Substitutions in a minibinder directed at a helix-turn-helix domain protein

The target is a helix-turn-helix domain protein from Burkholderiaceae.

Target sequence: MSLRTGLGRALRAARKTSGVPQEGLDVTSRTYLSQLERGRQSPTLDKLEAIAGGMGVHPLSLLIYAYSCDRSDLEIAEMQSRIEEELDQLRMYDSWNA

Starting binder sequence: PPPGTPRGRYLAALQRLKQRVFALIFLLVKRAYRKAFRKIMRVVRKTVPRRSQKDARILVKIGLRKIFRKARRAAVAKAKKVFEKLERL

Backbone model:
Amino acid sequence: MSLRTGLGRALRAARKTSGVPQEGLDVTSRTYLSQLERGRQSPTLDKLEAIAGGMGVHPLSLLIYAYSCDRSDLEIAEMQSRIEEELDQLRMYDSWNA
Amino acid sequence: PPPGTPRGRYLAALQRLKQRVFALIFLLVKRAYRKAFRKIMRVVRKTVPRRSQKDARILVKIGLRKIFRKARRAAVAKAKKVFEKLERL
Repeated sequence: MSLRTGLGRALRAARKTSGVPQEGLDVTSRTYLSQLERGRQSPTLDKLEAIAGGMGVHPLSLLIYAYSCDRSDLEIAEMQSRIEEELDQLRMYDSWNA
Repeated sequence: PPPGTPRGRYLAALQRLKQRVFALIFLLVKRAYRKAFRKIMRVVRKTVPRRSQKDARILVKIGLRKIFRKARRAAVAKAKKVFEKLERL
């Protein structure tokens, strides 16, 4: 599954669970949201953050879903473990250089 | 202190060493991790049923990440204290 397809699934799921209709997000057009949900475009980071905020979810939740929606529970746990380790390394770098 | 003074040259050299030590800690921990992973996976390939080897590999990665995260954190913290003392000289 492509990342664009996975993100489109995430956006549709988040919209449906938030109760906001596709045309009810005033941070983006209905047409653009439809293209994203269909996996036809990739949003900019600014657009993703605005859309996620309008749905009441963190943009990282959408991205994690997009990378993981067709993976087993164990594969998801592995991804989470990797993310925690990499964040720890980045924070150590910041602390070291402060 | 101004970079042309003895104190300034000392601090500049110390900063260069500090960056090299940070990189060395990460390199050594990474090498130790890879060595441990290879040793454990040699046993896994001989003892774990083939259908379970993908999941076993993932579990080994998760477990080793936890262990080596602690080791890396400890090494960085000790090195930082040493450099704080050296910066005061």

All structures and binding outcomes described here are computed predictions rather than measurements.

Trial 1. The starting binder, as the first parent sequence, receives Lys18 to Leu, Gln19 to Ser and Ala79 to Val. Lys18 and Ala79 lie against target Trp96, with Lys18 also hydrogen bonding to it, while Gln19 hydrogen bonds to target Asn97. With these substitutions, affinity is expected to decrease, and the parent is kept. The variant cannot be placed reliably on the target, so the loss cannot be traced to any one contact.

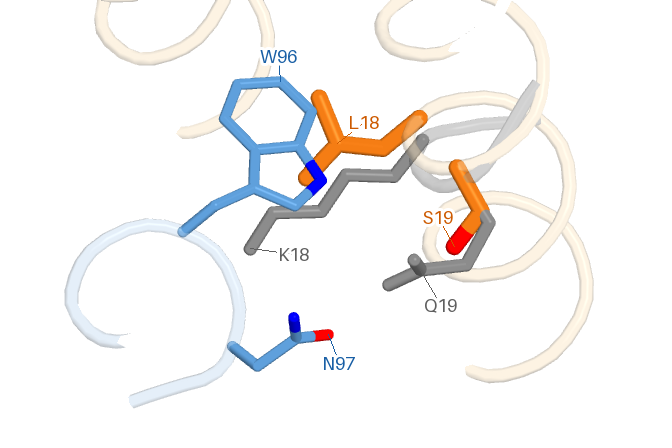
Gln19 to Ser and Lys18 to Leu are overlaid on the parent's pose near target Trp96 and Asn97, with old side chains gray, new ones orange and target residues blue. These views use one predicted model apiece and draw its polar contacts as dashes; the text follows the consensus of the predictions, so the two can differ.

Trial 2. Phe22 to Trp alters a residue of the binder's first helix that rests against target Met92, Tyr93 and Trp96. The variant gains predicted affinity and becomes the parent sequence. Trp22 meets the same residues, which suggests that its larger ring covers this hydrophobic and aromatic patch more fully.

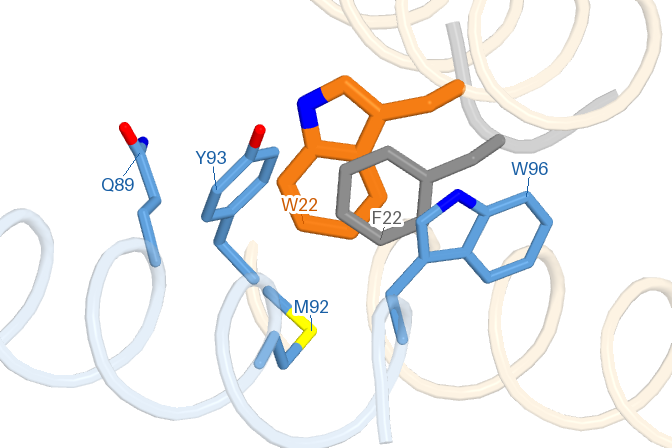
Phe22 to Trp is shown with target Gln89, Met92, Tyr93 and Trp96.

Trial 3. Ala13 to Pro and Leu24 to Ala, both outside the interface, accompany Arg73 to Lys in the binder's second helix, where the arginine forms a salt bridge with target Asp88. The combination is predicted to weaken binding and is discarded. Lys73 keeps the bridge and touches target Met92, and binder Arg65 gains contact with target Ser81, so the contacts do not explain the decline.

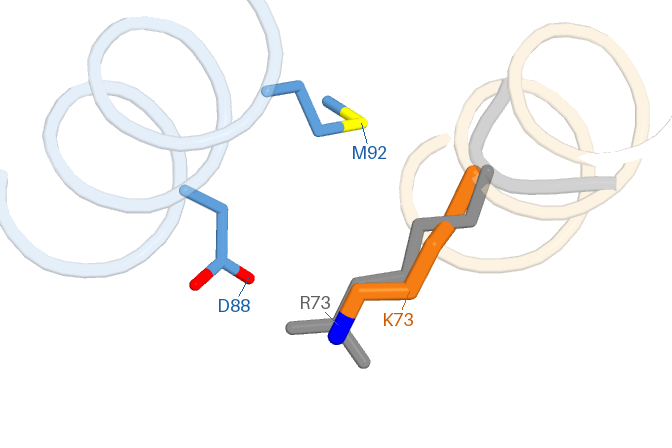
Arg73 to Lys is shown with target Asp88 and Met92.

Trial 4. The substitutions are Phe26 to Tyr, Arg72 to Tyr and Arg73 to Trp. Phe26 touches target Gln89, Arg72 pairs with target Glu85 and touches Met92, and Arg73 pairs with target Asp88. The prediction marks this as a far worse binder, and the parent stands. No dependable bound arrangement emerges. Replacing both arginines with aromatic rings plausibly leaves the target's acidic side chains without charged partners.

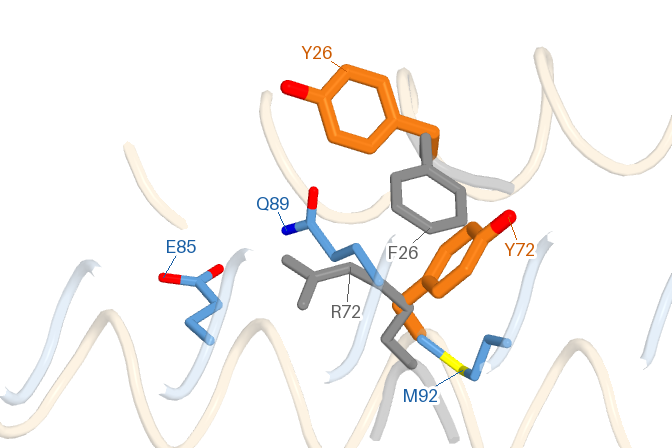
Phe26 to Tyr and Arg72 to Tyr are overlaid on the parent's pose near target Glu85, Gln89 and Met92.

Trial 5. The binder is changed by Gln15 to Arg, Phe26 to Gln and Ile58 to Leu. Gln15 grazes target Asn97, Phe26 touches target Gln89, and Ile58 lies against target Leu74 and Glu78. What follows is a predicted enhancement of binding, and all three substitutions are carried forward. Arg15 and Gln26 make no lasting contact, while Leu58 also reaches target Glu75. Binder Arg65 gains a hydrogen bond to the backbone of target Glu78 and contact with Ser81, and binder Arg72 meets target Gln89, although binder Ile62 and Lys80 lose target Ser81 and Trp96, respectively. The benefit may lie in this broader resettling of the interface.

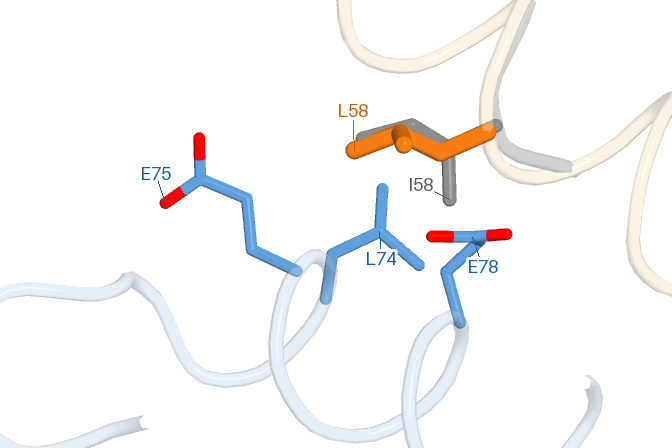
Ile58 to Leu is shown with target Leu74, Glu75 and Glu78.

Trial 6. This trial combines Leu58 to Lys, Lys61 to Asn and Arg73 to Trp. Leu58 sits against target Leu74, Glu75 and Glu78, Lys61 touches target Glu78, and Arg73 bridges to target Asp88 and touches Met92. Much weaker binding is computed, and the parent is retained. The variant has no well-defined position on the target. Losing a hydrophobic side chain at one site and a salt bridge at another could both contribute.

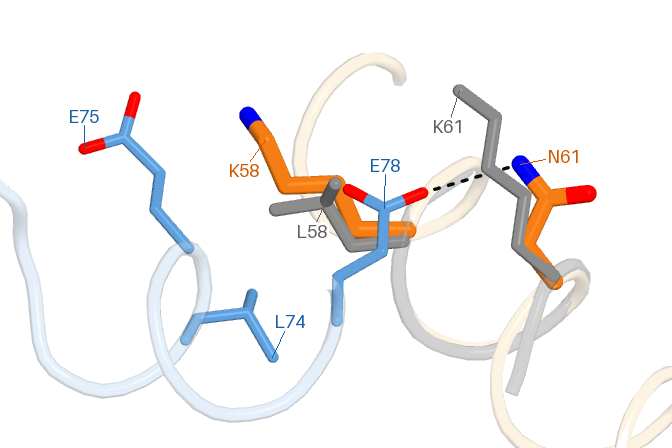
Leu58 to Lys and Lys61 to Asn are shown with target Leu74, Glu75 and Glu78.

Trial 7. Gln19 to Arg, Arg69 to Met and Arg73 to Leu are made together. Gln19 hydrogen bonds to target Asn97, Arg69 bridges to target Glu84 while touching Glu85 and Asp88, and Arg73 engages target Asp88 and Met92. Affinity is expected to fall, so the parent remains. Arg19 only brushes target Trp96, Met69 lies against target Asp88, Gln89 and Met92, and Leu73 touches target Met92. Nonpolar packing seems not to make up for the polar interactions surrendered along this largely acidic surface.

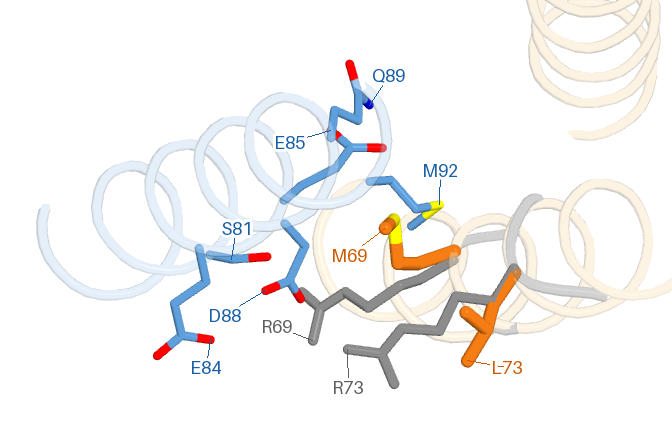
Arg69 to Met and Arg73 to Leu are shown with target residues including Glu84, Glu85, Asp88 and Met92.

Trial 8. The substitutions are Gln19 to Asn, Ala23 to Asp and Arg69 to Gly. Gln19 and Arg69 have the contacts just described, and Ala23 has no steady partner on the target. The variant gains affinity in the prediction and becomes the parent sequence. The new residues make at most glancing contact, but binder Arg73 acquires a salt bridge with target Glu85. Binder Ile62 regains target Ser81, and binder Arg65 moves its hydrogen bond from the target backbone to that serine. Removing the long side chain at binder position 69 may give Arg73 room, though no substitution is tested alone.

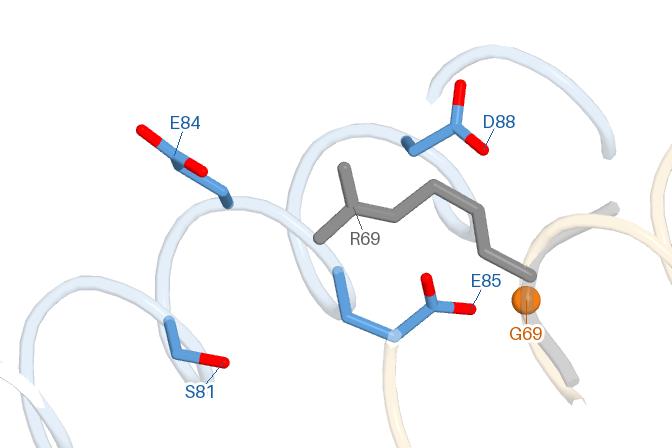
Arg69 to Gly is shown with target Ser81, Glu84, Glu85 and Asp88.

Trial 9. Leu27 to Arg and Arg57 to Glu, both off the interface, are joined by Arg73 to Lys. Arg73 now bridges to target Glu85 and Asp88 and touches Met92. The set is predicted to weaken binding and is not adopted. Lys73 retains only the contact with target Met92, and the other new residues stay clear of the target. Lysine's shorter reach and single amino group may be less suited to spanning two carboxylates than arginine's broad guanidinium group.

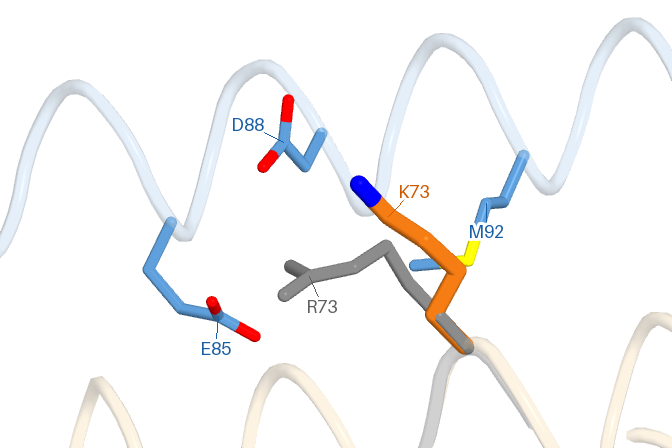
Arg73 to Lys is shown with target Glu85, Asp88 and Met92.

Trial 10. Ile62 to Trp, Arg72 to Glu and Arg73 to Lys all alter the binder's second helix. Ile62 touches target Ala77, Glu78 and Ser81, both arginines bridge to target Glu85, and Arg73 also bridges to target Asp88. The variant is modelled as a far worse binder and is set aside. Both bridges to Glu85 disappear, although Lys73 holds target Asp88 and Glu72 hydrogen bonds to target Gln89. Trp62 reaches target Leu74 and hydrogen bonds to Ser81, while binder Arg65 loses that serine and lies near the like-charged target Arg82. Charge reversal and crowding are both plausible causes.

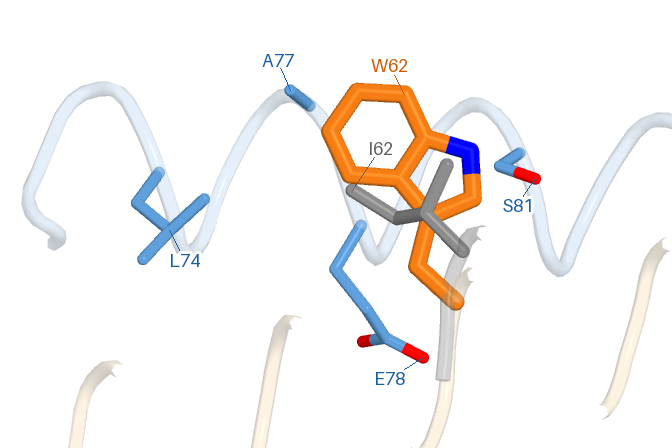
Ile62 to Trp is shown with target Leu74, Ala77, Glu78 and Ser81.

Trial 11. The binder is changed by Lys18 to Leu alone. Lys18 lies along target Trp96 and hydrogen bonds with it, including to its backbone. The predicted consequence is impaired binding, and the parent is kept. Leu18 still touches the tryptophan but forms no hydrogen bonds to it, while binder Lys80 loses its bond to target Ser95 and binder Phe83 parts from target Trp96. Lysine appears to secure this end of the target in a way that hydrophobic contact alone does not.

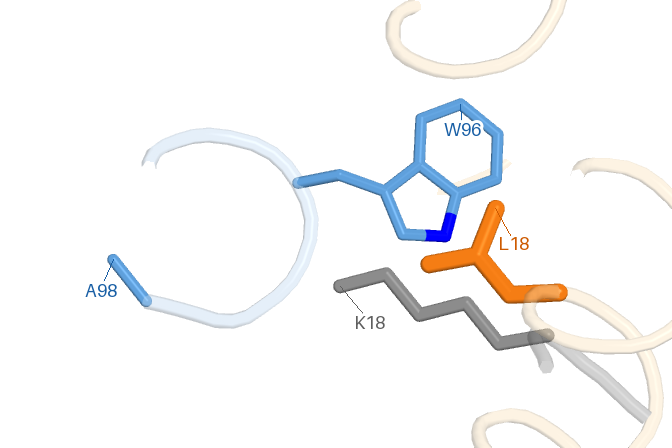
Lys18 to Leu is shown with target Trp96 and Ala98.

Trial 12. Ala13 to Pro is made by itself, at a position in the binder's first helix with no steady target contact. Essentially unaltered binding is computed, and the parent keeps alanine. Pro13 also stays off the target. Although proline often disturbs helices, it seems tolerated here, which makes it an unlikely sole cause of the decline in trial 3.

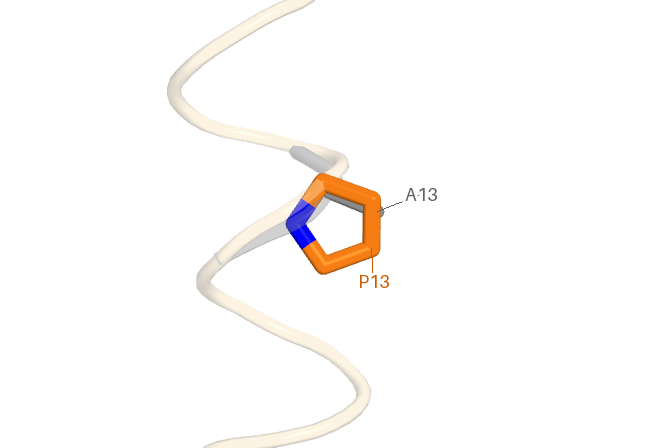
Ala13 to Pro is shown, with no target residue close enough to draw.

Trial 13. Arg51 to Lys, Arg57 to Glu and Ala71 to Leu affect second-helix residues that do not engage the target. Affinity is expected to stay about the same, and none is carried forward. The new residues remain outside the interface. Binder Lys54 loses its bridge to target Glu75 and binder Ile62 its contact with target Ser81, suggesting that neither interaction is essential. The tolerance of Glu57 also points to the other substitutions as the likelier causes in trial 9.

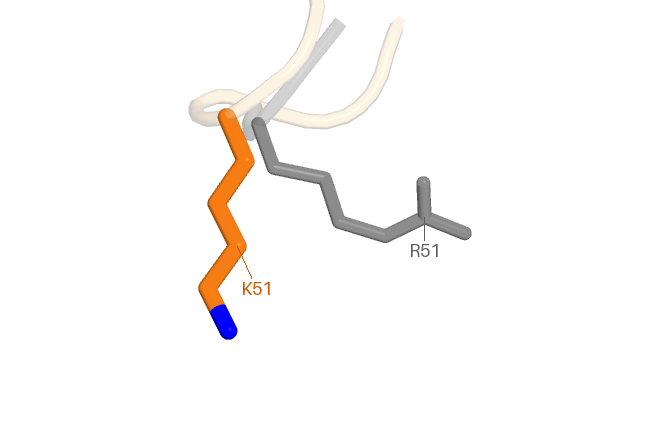
Arg51 to Lys is shown, with no target residue nearby.

Trial 14. Lys35 to Arg exchanges a first-helix residue that has no lasting contact with the target. The variant roughly keeps its predicted affinity, and the parent is unchanged. Arg35 finds no target partner either, and conserving a charge away from the interface presumably alters little.

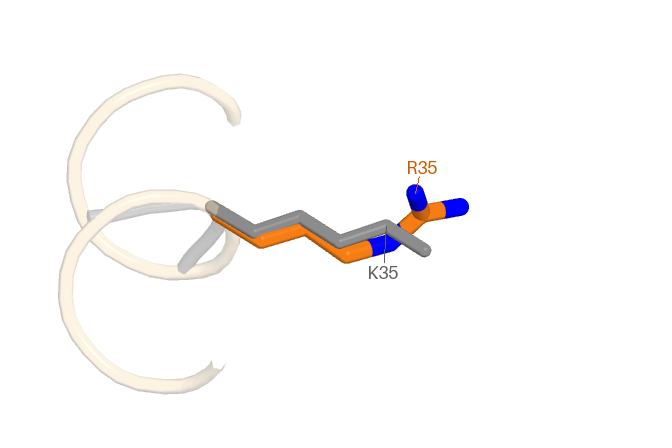
Lys35 to Arg is shown, with no target residue in range.

Trial 15. Arg15 to Lys and Leu28 to Gly, both outside the interface, accompany Leu58 to Ile, where the leucine meets target Leu74, Glu75 and Glu78. These substitutions are predicted to weaken binding and are dropped. Ile58 touches the same residues, and Lys15 and Gly28 touch none steadily, so the contacts offer no explanation. A subtly poorer fit of isoleucine, or a helix loosened by Gly28, is possible.

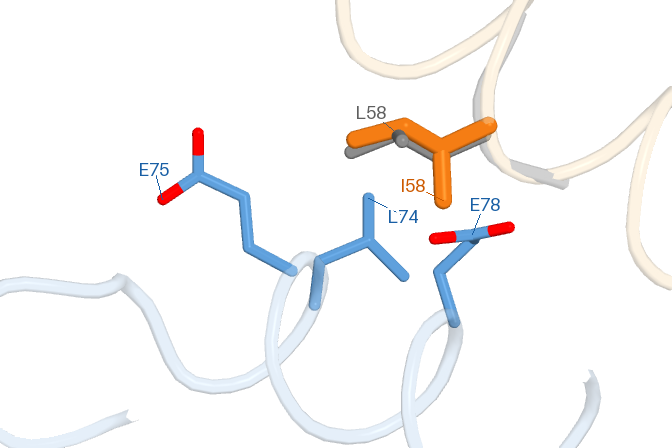
Leu58 to Ile is shown with target Leu74, Glu75 and Glu78.

Trial 16. The substitutions are Lys61 to Phe, Gly69 to Leu and Val76 to Ala. Lys61 touches target Glu78, Gly69 grazes target Glu85, and Val76 rests against target Met92 and Trp96. The prediction indicates a much poorer binder, and the parent stands. Phe61 keeps its neighbour, but Ala76 no longer reaches target Met92. Leu69 settles against target Asp88, and binder Arg73 loses its bridge to target Glu85, which binder Arg65 takes up. Reduced hydrophobic packing and renewed bulk beside Arg73 may both count, the latter in keeping with trial 8.

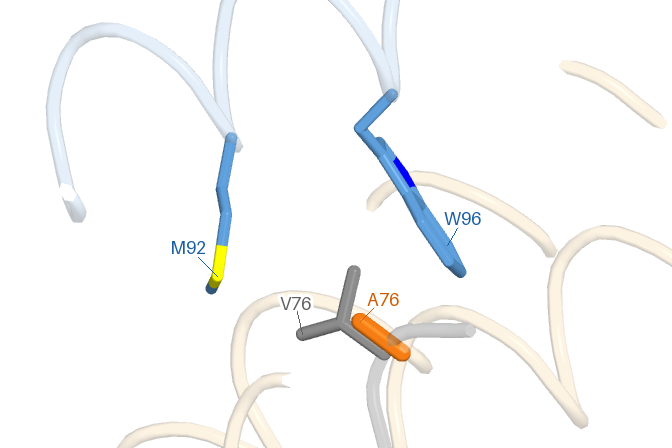
Val76 to Ala is shown with target Met92 and Trp96.

Trial 17. The binder is changed only by Arg73 to Glu, at the residue that bridges target Glu85 and Asp88 and touches Met92. Impaired binding follows in the prediction, and arginine is retained. Glu73 loses both bridges and merely skims target Met92. This isolated substitution supports the inference that a positive charge suits this position, whereas a carboxylate faces repulsion from the target's acidic side chains.

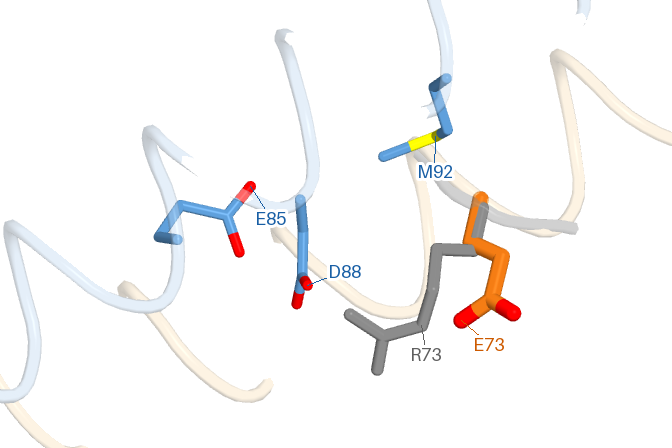
Arg73 to Glu is shown with target Glu85, Asp88 and Met92.

Trial 18. Leu24 to Ala, Ala32 to Gly and Ile40 to Lys alter first-helix residues with no steady target contact. Tighter binding is computed, and all three are adopted. The new residues also stay off the target, so the contacts do not explain the gain, which may act indirectly through the binder's fold. The presence of Ala24 here suggests that it was not in itself the problem in trial 3.

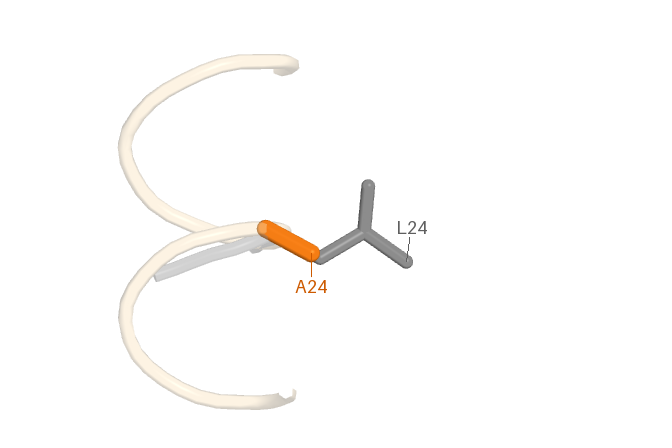
Leu24 to Ala is shown, with no target residue close by.

The best design overall is that of trial 18, which also carries the substitutions of trials 2, 5 and 8. It is predicted to bind far better than the starting sequence, and its interface is modelled with confidence.

Final binder sequence: PPPGTPRGRYLAALRRLKNRVWDAIQLLVKRGYRKAFRKKMRVVRKTVPRRSQKDARLLVKIGLRKIFGKARRAAVAKAKKVFEKLERL

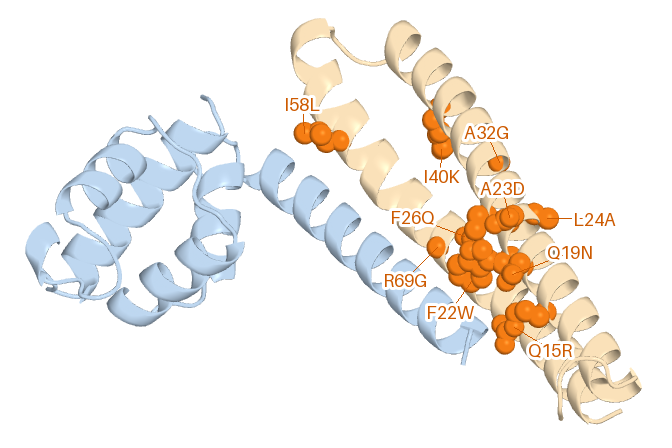
The final complex is shown with the target pale blue, the binder pale orange and side chains that differ from the start as orange spheres.

The predictions favor a binder that matches three successive regions of one target helix. Around target Leu74 to Glu78, they favor medium-sized aliphatic side chains, supplied by binder Leu58, Leu59 and Ile62 and flanked by Lys54, Asp55 and Lys61. Lysine at binder position 58 and tryptophan at 62 appear only in combinations with large predicted losses.

Along the acidic middle, they favor arginines: binder Arg65 for target Glu78, binder Arg72 for target Glu85, and binder Arg73 for both target Glu85 and Asp88. Every variant that replaces Arg73, even with lysine, is predicted to be worse, though only glutamate is tested alone. Not every salt bridge is needed, since glycine at binder position 69 gives one up and may free space for Arg73.

Around target Met92, Tyr93 and Trp96, they favor a large aromatic ring at binder position 22, hydrophobic support from binder Val21, Val76, Ala79 and Phe83, and hydrogen bonds from binder Lys18 and Lys80. Across the binder, the predictions argue against a purely hydrophobic residue at 18 and an acidic one at 73. Less certainly, because the substitutions come in groups, they also argue against losing the positive charge at 72, restoring bulk at 69 or shrinking the side chain at 76.